# Limonene-1,2-Epoxide Hydrolase and a Three-Helix Minibinder: Reading an Interface Through Paired Mutations

Our target was limonene-1,2-epoxide hydrolase from Vibrionaceae, an enzyme of a family that opens an epoxide ring with water. The chain we used may be one domain of a longer protein.

Target sequence: MIQASTPSQNDALERFISVYRSLHKDNLHSLDTVYSEDVVFEDPAHRIEGYGNLSRYFEAMYANVTDCRFDIHDHAVNGDVAFISWTMTLSHPKLDGGAQRAVQGCSRLVLKEGRVVMHRDYFDLGEMLYEALPVLGSAVRMIKKRLGQ

The site combined two kinds of surface. Helices supplied an oily stretch that included Leu129, Val140, Ile143 and Leu147, with the positive charges of Lys144 and Arg146 among them. Loops supplied His92 to Gly97, where Lys94 and Asp96 placed opposite charges close together, and also Leu133.

The binder was a 70-residue minibinder with three helices.

Starting sequence: MAEAVRRELYSAGFSDYEVSILMRYVEEAFRLMEELDENEGGDEEYRRRLKRRLAYVLSKLIASLAAFLQ

A model of the two together, with the target as the first chain:
Amino acid sequence: MIQASTPSQNDALERFISVYRSLHKDNLHSLDTVYSEDVVFEDPAHRIEGYGNLSRYFEAMYANVTDCRFDIHDHAVNGDVAFISWTMTLSHPKLDGGAQRAVQGCSRLVLKEGRVVMHRDYFDLGEMLYEALPVLGSAVRMIKKRLGQ
Amino acid sequence: MAEAVRRELYSAGFSDYEVSILMRYVEEAFRLMEELDENEGGDEEYRRRLKRRLAYVLSKLIASLAAFLQ
């Protein structure tokens, strides 16, 4: 059941990919060409409604890291929905002495009228903790396991 | 395990204050898990209260960690 995307949706997806490939703290404003005003953004820890709130979220995130970069790999599109796989590379002074760390993930996008109206990131927050703070990560994993019993 | 977590946090560069906050939650979580083990098969309402407290403590641990990493 393959639904062809429109030229407008293809352009929106290409713009999303292009903006994210070049994204850094000095050009965060370029995201206003990607998202709708009423966008909903989610990741494993947050749900953010509205572009104003999303813009502030990205500003805060990039203020605390030096080089958060995205390597975009594959994507698949069916109608209004796109999936994009990526690797995010970032540095934080409290994570592995400030060394660069890579996190693999996937984004689900819903595209409408040439803009992203829903963006959900999937990545393993526990795996990130395990690599950077493995003892604390183990403790968190134990707590979560006990809660599920 | 608690002392190992403390050493790791210091090694990563967390301050005395940050470690004290994070370790308070870690230690309380371990105490709650120990209590759950000691009450295996015990009163269901008490066990549910312990699990709610454990979930709360975990949420505070994650929130505090996120705040100190920002």
């Amino acid at each position: 059941m393959i639904q062809a995307s429109t030229p407008s949706q293809n352009d929106a997806l290409e713009r999303f990919i292009s903006v994210y490939r070049s994204l850094h703290k000095d050009n965060l404003h370029s995201l206003d060409t990607v998202y709708s005003e009423d966008v909903v953004f989610e990741d494993p820890a947050h749900r953010i409604e509205g572009y104003g709130n999303l813009s502030r979220y990205f500003e805060a995130m990039y203020a605390n890291v030096t080089d958060c970069r995205f390597d975009i790999h594959d994507h698949a599109v069916n109608g209004d929905v796109a999936f994009i796989s990526w690797t995010m590379t970032l540095s934080h002074p409290k994570l592995d002495g400030g060394a660069q760390r890579a996190v693999q993930g996937c984004s689900r996008l819903v595209l409408k009228e040439g803009r992203v109206v829903m963006h959900r990131d999937y990545f393993d927050l526990g795996e990130m903790l395990y690599e950077a703070l493995p003892v604390l990560g183990s403790a968190v994993r134990m707590i979560k396991k006990r809660l599920g019993q | 395990m608690a002392e190992a977590v403390r050493r790791e946090l210091y090694s990563a560069g967390f301050s005395d204050y940050e470690v004290s906050i994070l370790m308070r939650y870690v230690e309380e979580a371990f105490r709650l898990m120990e209590e759950l083990d000691e009450n295996e098969g015990g009163d269901e309402e008490y066990r549910r209260r312990l699990k709610r407290r454990l979930a709360y403590v975990l949420s505070k641990l994650i929130a505090s960690l996120a705040a100190f990493l920002q």

Both the structures and the binding effects described here came from computation, and none of them was tested by experiment. Each round changed two residues in the parent sequence, meaning the best design so far, so credit usually had to be shared.

Round 1. The mutations were asparagine in place of Ala12, late in helix 1, and alanine in place of Met33 in helix 2. Ala12 had only grazed the target's Pro93, Lys94 and Leu133, while Met33 had lain against its Ile143 and Arg146. The predicted effect of the pair on binding was positive, and both changes were carried forward. Asn12 now touched Lys94 and Leu133, and its side chain hydrogen-bonded to the backbone of Asp96 and Gly97. Ala33 still reached Ile143 and Arg146. A small polar side chain probably suited the exposed loop backbone, though the pair was not separated.

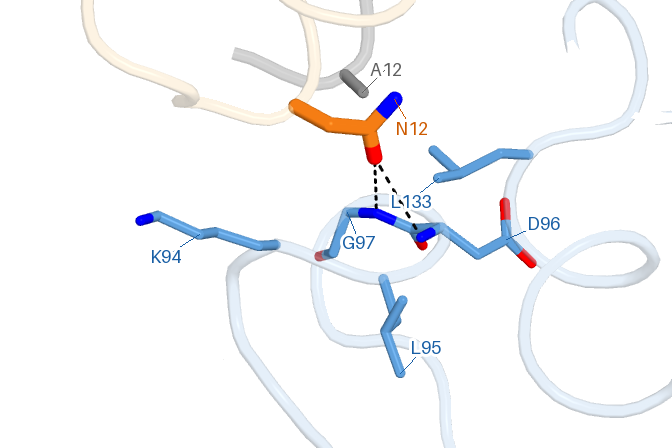
Asparagine in place of Ala12, with the old side chain in gray, the new one in orange, and the target's Lys94, Leu95, Asp96, Gly97 and Leu133 in blue. Only one of the repeated predictions is pictured each time, with dashes for its possible hydrogen bonds; the discussion ignores those that don't recur across predictions.

Round 2. Two helix 3 mutations followed: lysine in place of Ala55 and glutamate in place of Leu58. Ala55 had touched the target's Leu147, and Leu58 had rested on Ile143 and Lys144. In our computational screen, the pair was predicted to strengthen binding, so it joined the parent sequence. Lys55 kept the Leu147 contact. Glu58 formed a salt bridge with Lys144, a hydrogen bond to Tyr130 and a contact with Val140. The likeliest reason was charge, since a negative side chain now faced the target's positive Lys144.

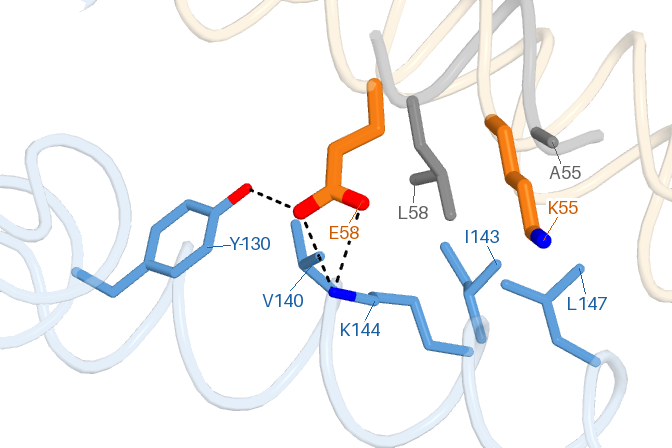
Glutamate in place of Leu58 and lysine in place of Ala55, near the target's Tyr130, Val140, Ile143, Lys144 and Leu147.

Round 3. Next came asparagine in place of Glu8 in helix 1 and leucine in place of Phe14, in the loop after it. The Glu8 side chain had hydrogen-bonded to the backbone of the target's Val135 and Leu136 and had also touched Leu133 and Val135. Phe14 had covered Lys94 and Leu133. With the parent sequence as the baseline, the pair was predicted to lower affinity by a large margin, and the parent stood. The model no longer placed the binder reliably, so no new contacts could be read. Asparagine is shorter than glutamate and uncharged, which may have mattered, but leucine also removed an aromatic ring.

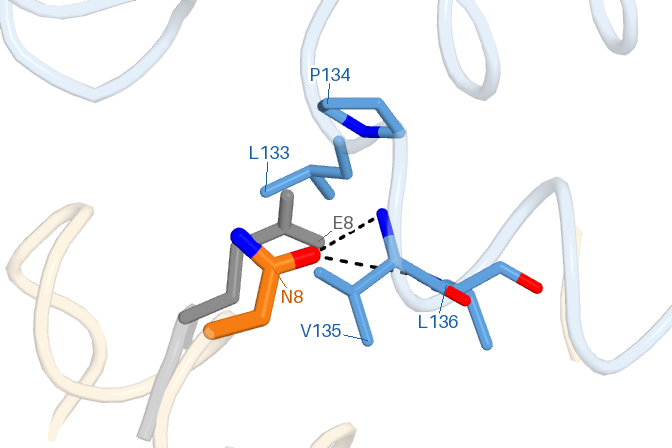
Asparagine in place of Glu8, near the target's Leu133, Pro134, Val135 and Leu136.

Round 4. Here the mutations were lysine in place of Ala29 in helix 2 and asparagine in place of Gln70, the last residue. Ala29 had touched the target's Ile143, and Gln70 had made a hydrogen bond to Asn64 through its own backbone. The predicted effect on binding was neutral, and the parent sequence was kept. Lys29 reached Val140 as well as Ile143, and Asn70 kept the backbone hydrogen bond. Because that bond did not depend on the side chain, the swap at 70 plausibly cost little.

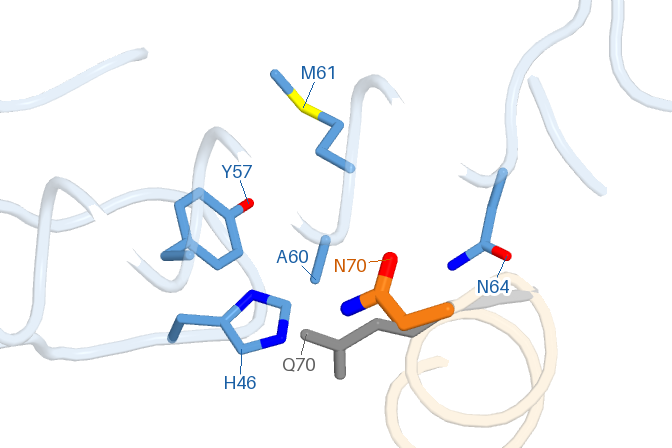
Asparagine in place of Gln70, near the target's His46, Tyr57, Ala60, Met61 and Asn64.

Round 5. The mutations were isoleucine in place of Leu36 in helix 2 and phenylalanine in place of Leu69, near the end of helix 3. Leu36 had touched the target's Arg146. Leu69 had rested on His92, Lys94 and Leu95, with a hydrogen bond from its backbone to His92. In our computational screen, this pair was predicted to weaken binding severely, and it was dropped. Ile36 still met Arg146, and Phe69 kept every old contact and added Leu129. Elsewhere, however, Asn12 lost Lys94 and its hydrogen bonds to the loop. The larger ring may have disturbed that neighborhood, but the contacts alone did not settle it.

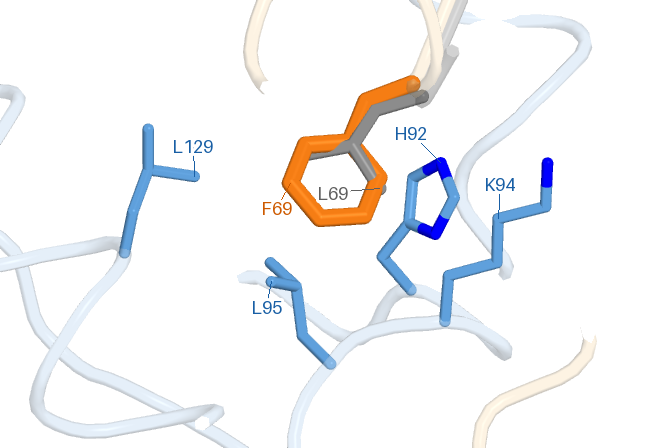
Phenylalanine in place of Leu69, near the target's His92, Lys94, Leu95 and Leu129.

Round 6. Helix 3 received glutamine in place of Arg47 and phenylalanine in place of Leu65. Arg47 had made only marginal contact with the target's Gln149, while Leu65 had lain against Leu129. With the parent sequence as the baseline, the pair was predicted to lower affinity, and it was not carried forward. Gln47 held no lasting contact. Phe65 touched Leu95, Leu129 and Leu133, yet the binder's Ile62 lost Tyr130. More oily contact at 65 did not bring a better prediction, perhaps because the ring was too bulky there.

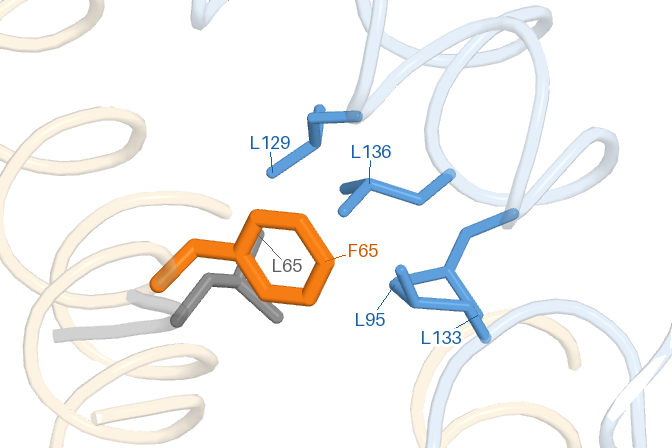
Phenylalanine in place of Leu65, near the target's Leu95, Leu129, Leu133 and Leu136.

Round 7. Two helix 2 mutations came together: arginine in place of Phe30 and glycine in place of Ala33. Phe30 had leaned on the target's Ile143, and Ala33 had touched Ile143 and Arg146. The effect on binding was predicted to be neutral, so the parent sequence remained. Arg30 made only slight contact with Ile143, while Gly33 made a hydrogen bond to Arg146 through its backbone. Losing the aromatic ring at 30 was apparently affordable, at least beside a small residue at 33.

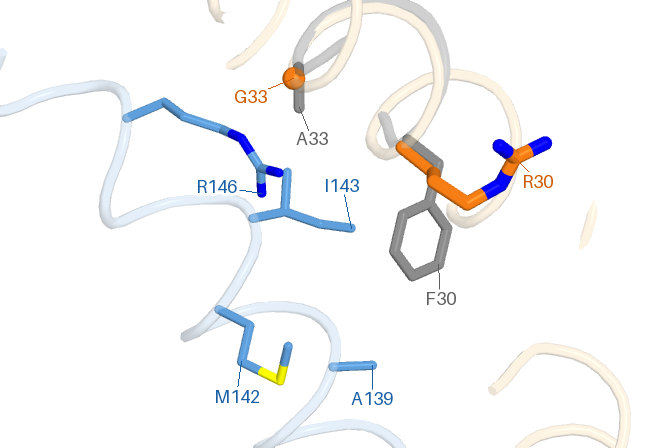
Glycine in place of Ala33 and arginine in place of Phe30, near the target's Ala139, Met142, Ile143 and Arg146.

Round 8. On helix 3, methionine took the place of Lys51 and proline the place of Glu58. The Lys51 side chain had hydrogen-bonded to the backbone of the target's Leu147 and Gln149 and had also touched Leu147. Glu58 had held its salt bridge to Lys144 and its hydrogen bond to Tyr130. In our computational screen, the pair was predicted to weaken binding, and the parent sequence stood. Met51 kept only the Leu147 contact, and Pro58 touched Val140 and Lys144 without any polar bond. The likely cost was lost charge and hydrogen bonding, shared between the two positions.

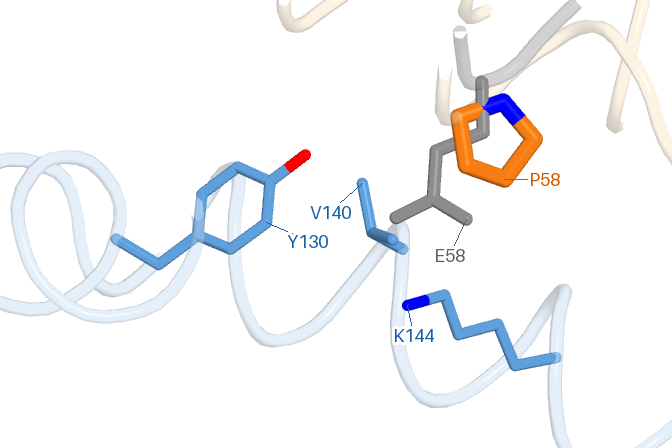
Proline in place of Glu58, near the target's Tyr130, Val140 and Lys144.

Round 9. Methionine in place of Ala33 was paired with asparagine in place of Gln70, a change already seen in round 4. Ala33 had touched the target's Ile143 and Arg146, and the backbone of Gln70 had bonded to Asn64. With the parent sequence as the baseline, this pair was predicted to lower affinity greatly, and it was rejected. Met33 gained Met142, and Asn70 gained Tyr57 and Met61, but Glu58 lost its hydrogen bond to Tyr130. Since the same asparagine had been neutral beside Lys29, suspicion fell on the larger side chain at 33.

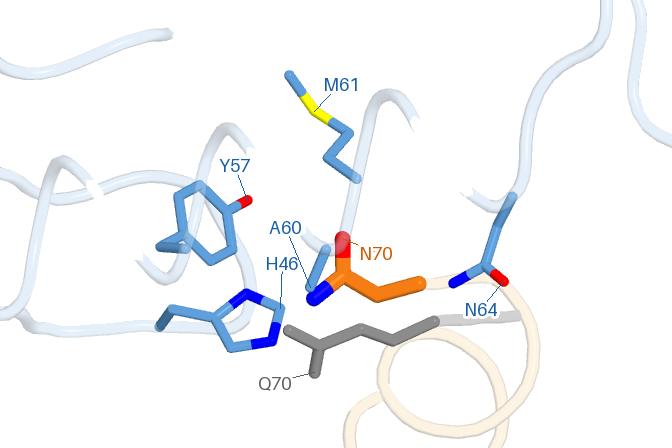
Asparagine in place of Gln70, near the target's His46, Tyr57, Ala60, Met61 and Asn64.

Round 10. Helix 2 was changed again, with methionine in place of Phe30 and asparagine in place of Asp37. Phe30 had rested on the target's Ile143, and Asp37 had formed a salt bridge with Arg146. The predicted effect on binding was neutral, and the parent sequence was retained. Met30 kept Ile143, while Asn37 had no stable partner on the target. The salt bridge at 37 therefore seemed to add little by itself, perhaps because charged pairs at a surface also interact well with water.

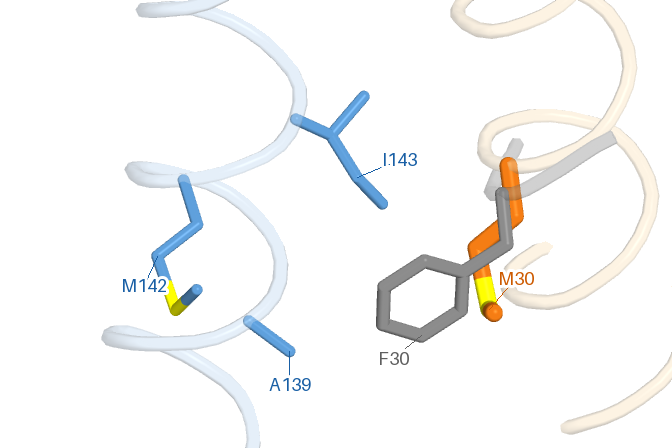
Methionine in place of Phe30, near the target's Ala139, Met142 and Ile143.

Round 11. The mutations were glutamate in place of Asn12 and glutamine in place of Asp37. Asn12 had touched the target's Lys94 and Leu133 and hydrogen-bonded to the backbone of Asp96 and Gly97. Asp37 had paired with Arg146. In our computational screen, the two together were predicted to weaken binding severely, and neither was kept. Glu12 held its bond to the Gly97 backbone but now sat close to Asp96, while Gln37 only brushed Arg146. Repulsion between the two negative charges at 12 was the likely problem, although glutamine at 37 was never tried apart.

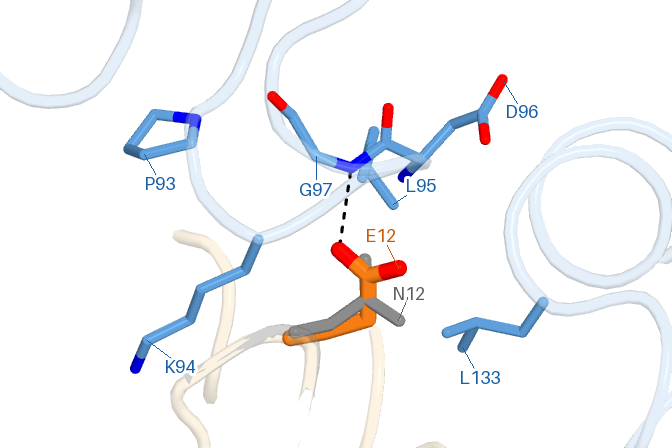
Glutamate in place of Asn12, near the target's Pro93, Lys94, Leu95, Asp96, Gly97 and Leu133.

Round 12. Tyrosine in place of Phe14 was combined with methionine in place of Ala29. Phe14 had covered the target's Lys94 and Leu133, and Ala29 had touched Ile143. With the parent sequence as the baseline, the pair was predicted to raise affinity, and both mutations were carried forward. The Tyr14 side chain hydrogen-bonded to the backbone of Lys94 and still lay against that residue, while Met29 reached Val140 and Ile143. Tyrosine plausibly helped by keeping the ring and adding a polar group, and methionine by covering more oily surface. Their shares were unknown.

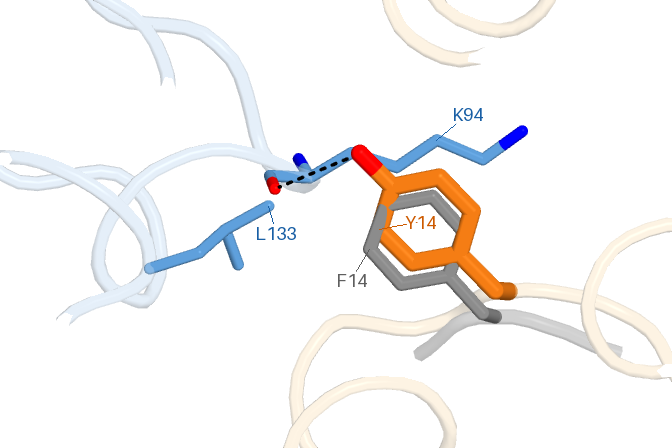
Tyrosine in place of Phe14, near the target's Lys94 and Leu133.

Round 13. Helix 1 received glutamate in place of Ala4 and valine in place of Glu8. Ala4 had barely met the target's Val135. Glu8 had touched Leu133, Pro134 and Val135, with side-chain hydrogen bonds to the backbone of Val135 and Leu136. The predicted effect on binding was negative, and the parent sequence stayed. Glu4 was as marginal as alanine had been, and Val8 kept only Val135. Valine's side chain cannot form hydrogen bonds, which probably accounted for much of the loss.

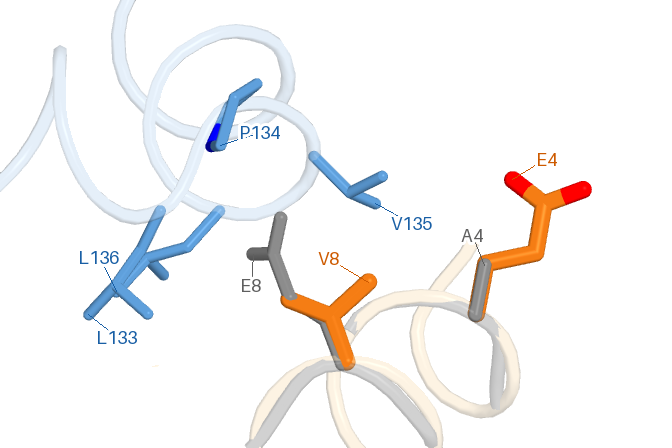
Valine in place of Glu8 and glutamate in place of Ala4, near the target's Leu133, Pro134, Val135 and Leu136.

Round 14. Isoleucine in place of Glu8 was joined by asparagine in place of Tyr14. Glu8 had the same contacts as in the previous round, and the Tyr14 side chain had bonded to the backbone of the target's Lys94 while lying against it. In our computational screen, the pair was predicted to weaken binding drastically, and it was discarded. The predicted placement was too uncertain for any new contact to be trusted. Isoleucine, like valine, cannot replace glutamate's hydrogen bonds, but the lost tyrosine may have contributed equally.

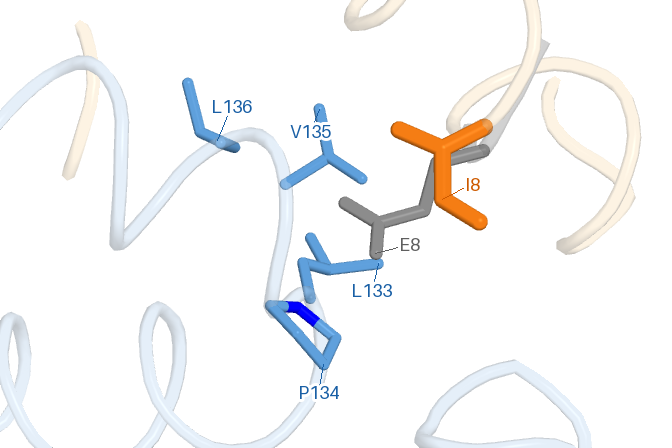
Isoleucine in place of Glu8, near the target's Leu133, Pro134, Val135 and Leu136.

Round 15. Asparagine in place of Tyr14 returned, now with phenylalanine in place of Ala33. Tyr14 had engaged the target's Lys94, and Ala33 had touched Ile143 and Arg146. With the parent sequence as the baseline, this pair was predicted to lower affinity by a wide margin, so the parent stood. Asn14 found no lasting partner, and Asn12 lost Lys94 and its loop hydrogen bonds. Phe33 touched the same two residues as alanine. The missing aromatic ring at 14 and the extra bulk at 33 were both plausible causes.

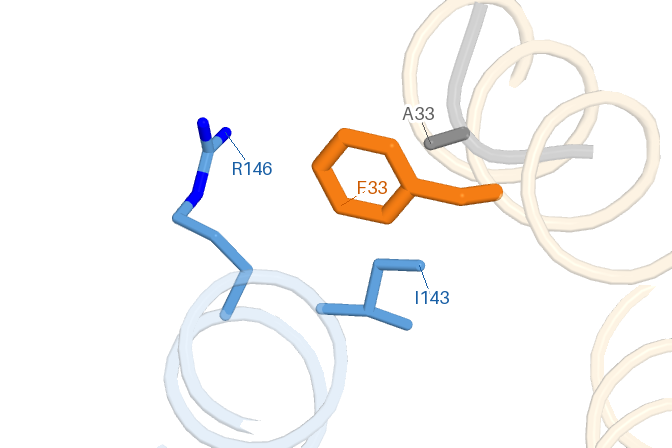
Phenylalanine in place of Ala33, near the target's Ile143 and Arg146.

Round 16. At the binder's C-terminal end, threonine replaced Leu69 and serine replaced Gln70. Leu69 had touched the target's His92 and Leu95, with a backbone hydrogen bond to His92. Gln70 had hydrogen-bonded to His46, touched Tyr57 and bonded to Asn64 through its backbone. The predicted effect on binding was negative, and neither change was kept. Thr69 preserved all of its predecessor's contacts, but Ser70 retained only the backbone bond to Asn64. Serine was probably too short to replace glutamine's reach, and threonine offered less oily surface.

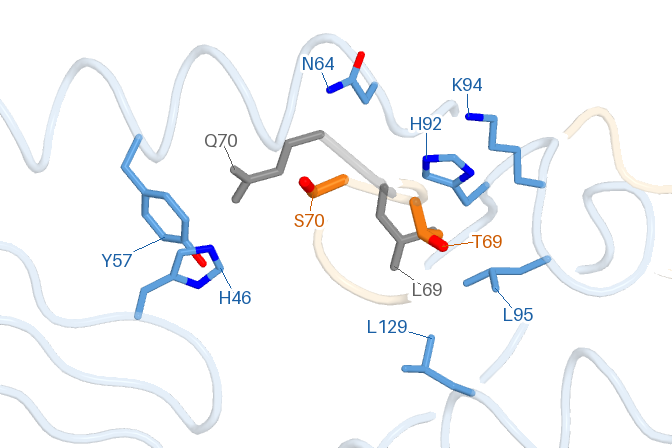
Threonine in place of Leu69 and serine in place of Gln70, near the target's His46, Tyr57, Asn64, His92, Lys94, Leu95 and Leu129.

Round 17. Glutamine in place of Ala4 in helix 1 was paired with threonine in place of Glu18 in helix 2. Ala4 had been marginal against the target's Val135, while Glu18 had formed a salt bridge with Lys94. In our computational screen, the pair was predicted to weaken binding, and the parent sequence was kept. Gln4 stayed marginal, Thr18 had no steady partner, and the backbone hydrogen bond from Phe68 to Lys94 was gone as well. The lost charge pairing with Lys94 was the most plausible reason.

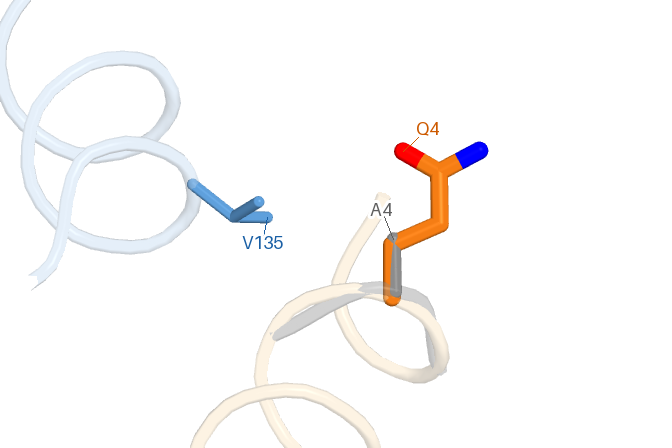
Glutamine in place of Ala4, near the target's Val135.

Round 18. Helix 3 was given tryptophan in place of Glu58 and valine in place of Leu65. Glu58 had bonded to the target's Tyr130 and Lys144, and Leu65 had rested on Leu129 and Leu136. With the parent sequence as the baseline, the pair was predicted to lower affinity greatly, and it was set aside. Trp58 kept the Tyr130 hydrogen bond and touched Val140, Lys144 and Leu147, but the salt bridge was gone. Val65 kept only Leu129. Added aromatic surface evidently did not make up for the lost charge and the smaller side chain at 65.

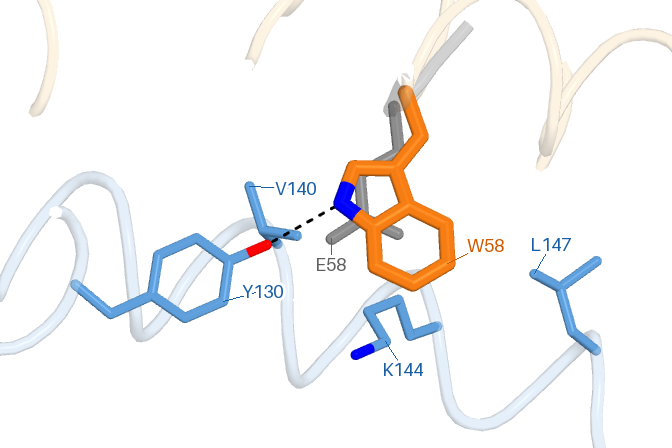
Tryptophan in place of Glu58, near the target's Tyr130, Val140, Lys144 and Leu147.

Round 19. The mutations were glutamine in place of Leu54 and tyrosine in place of Glu58, both in helix 3. Leu54 had lain against the target's Ile143 and Leu147, and Glu58 had held Tyr130 and Lys144. The predicted effect on binding was strongly negative, and the parent sequence stood. Gln54 kept only Leu147, and Tyr58 touched Val140 and Lys144 without a polar bond. A polar side chain on an oily patch and a missing negative charge were both likely costs.

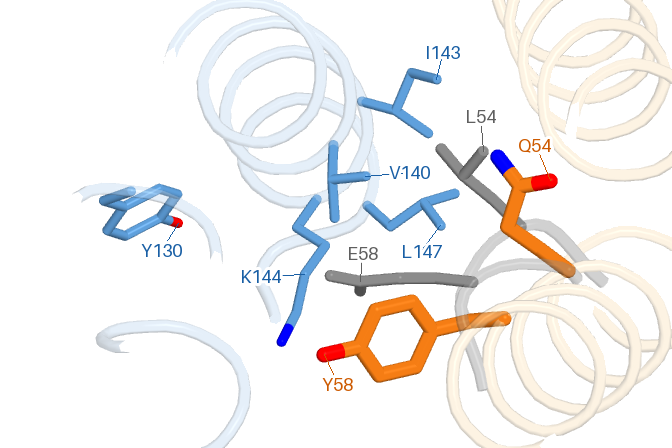
Tyrosine in place of Glu58 and glutamine in place of Leu54, near the target's Tyr130, Val140, Ile143, Lys144 and Leu147.

The best design was therefore the parent sequence left by round 12. It carried Asn12, Tyr14, Met29, Ala33, Lys55 and Glu58, and it was predicted to bind far better than the starting sequence.

Final sequence: MAEAVRRELYSNGYSDYEVSILMRYVEEMFRLAEELDENEGGDEEYRRRLKRRLKYVESKLIASLAAFLQ

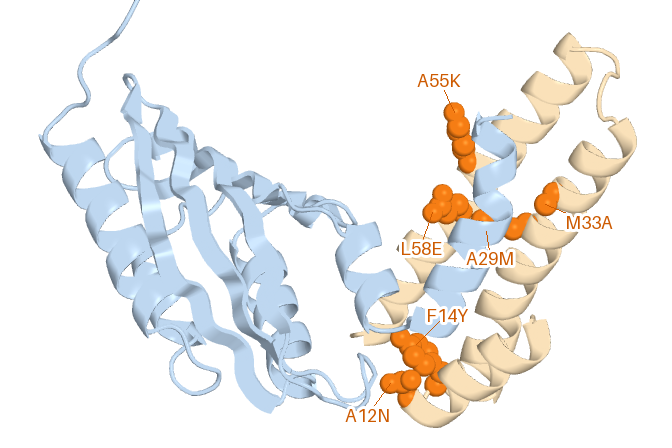
The whole final complex, with the target in pale blue, the binder in pale orange, and the side chains that differ from the start as orange spheres.

What, then, did this target want from a binder? The predictions favored negative charge opposite its lysines. Glu58 faced Lys144, and proline, tryptophan and tyrosine there all came with losses. Glu18 faced Lys94, though it was tested only once, in a pair. At position 8 they favored glutamate, which bonded to the backbone of Val135 and Leu136; asparagine, valine and isoleucine all accompanied weaker predictions.

Against the His92 to Gly97 loop, they favored a small, neutral, polar residue at 12, away from a second negative charge beside Asp96. Position 14 seemed to want an aromatic ring with a polar group, since leucine and asparagine appeared only in failing pairs.

On the oily helical surface, leucine looked best at 54, 65 and 69, although every substitute there was tested with a partner. Position 33 favored a small residue: glycine was tolerated, while methionine and phenylalanine came with large losses. Position 30 was forgiving, and the salt bridge at 37 looked dispensable when asparagine replaced it. Lys51 and Gln70 were worth keeping for their polar contacts, with less certainty.

The main things to avoid were bulk at 33, uncharged residues at 58 and negative charge at 12. More contact was not reliably better: several larger side chains touched more of the target and were still predicted to bind less well.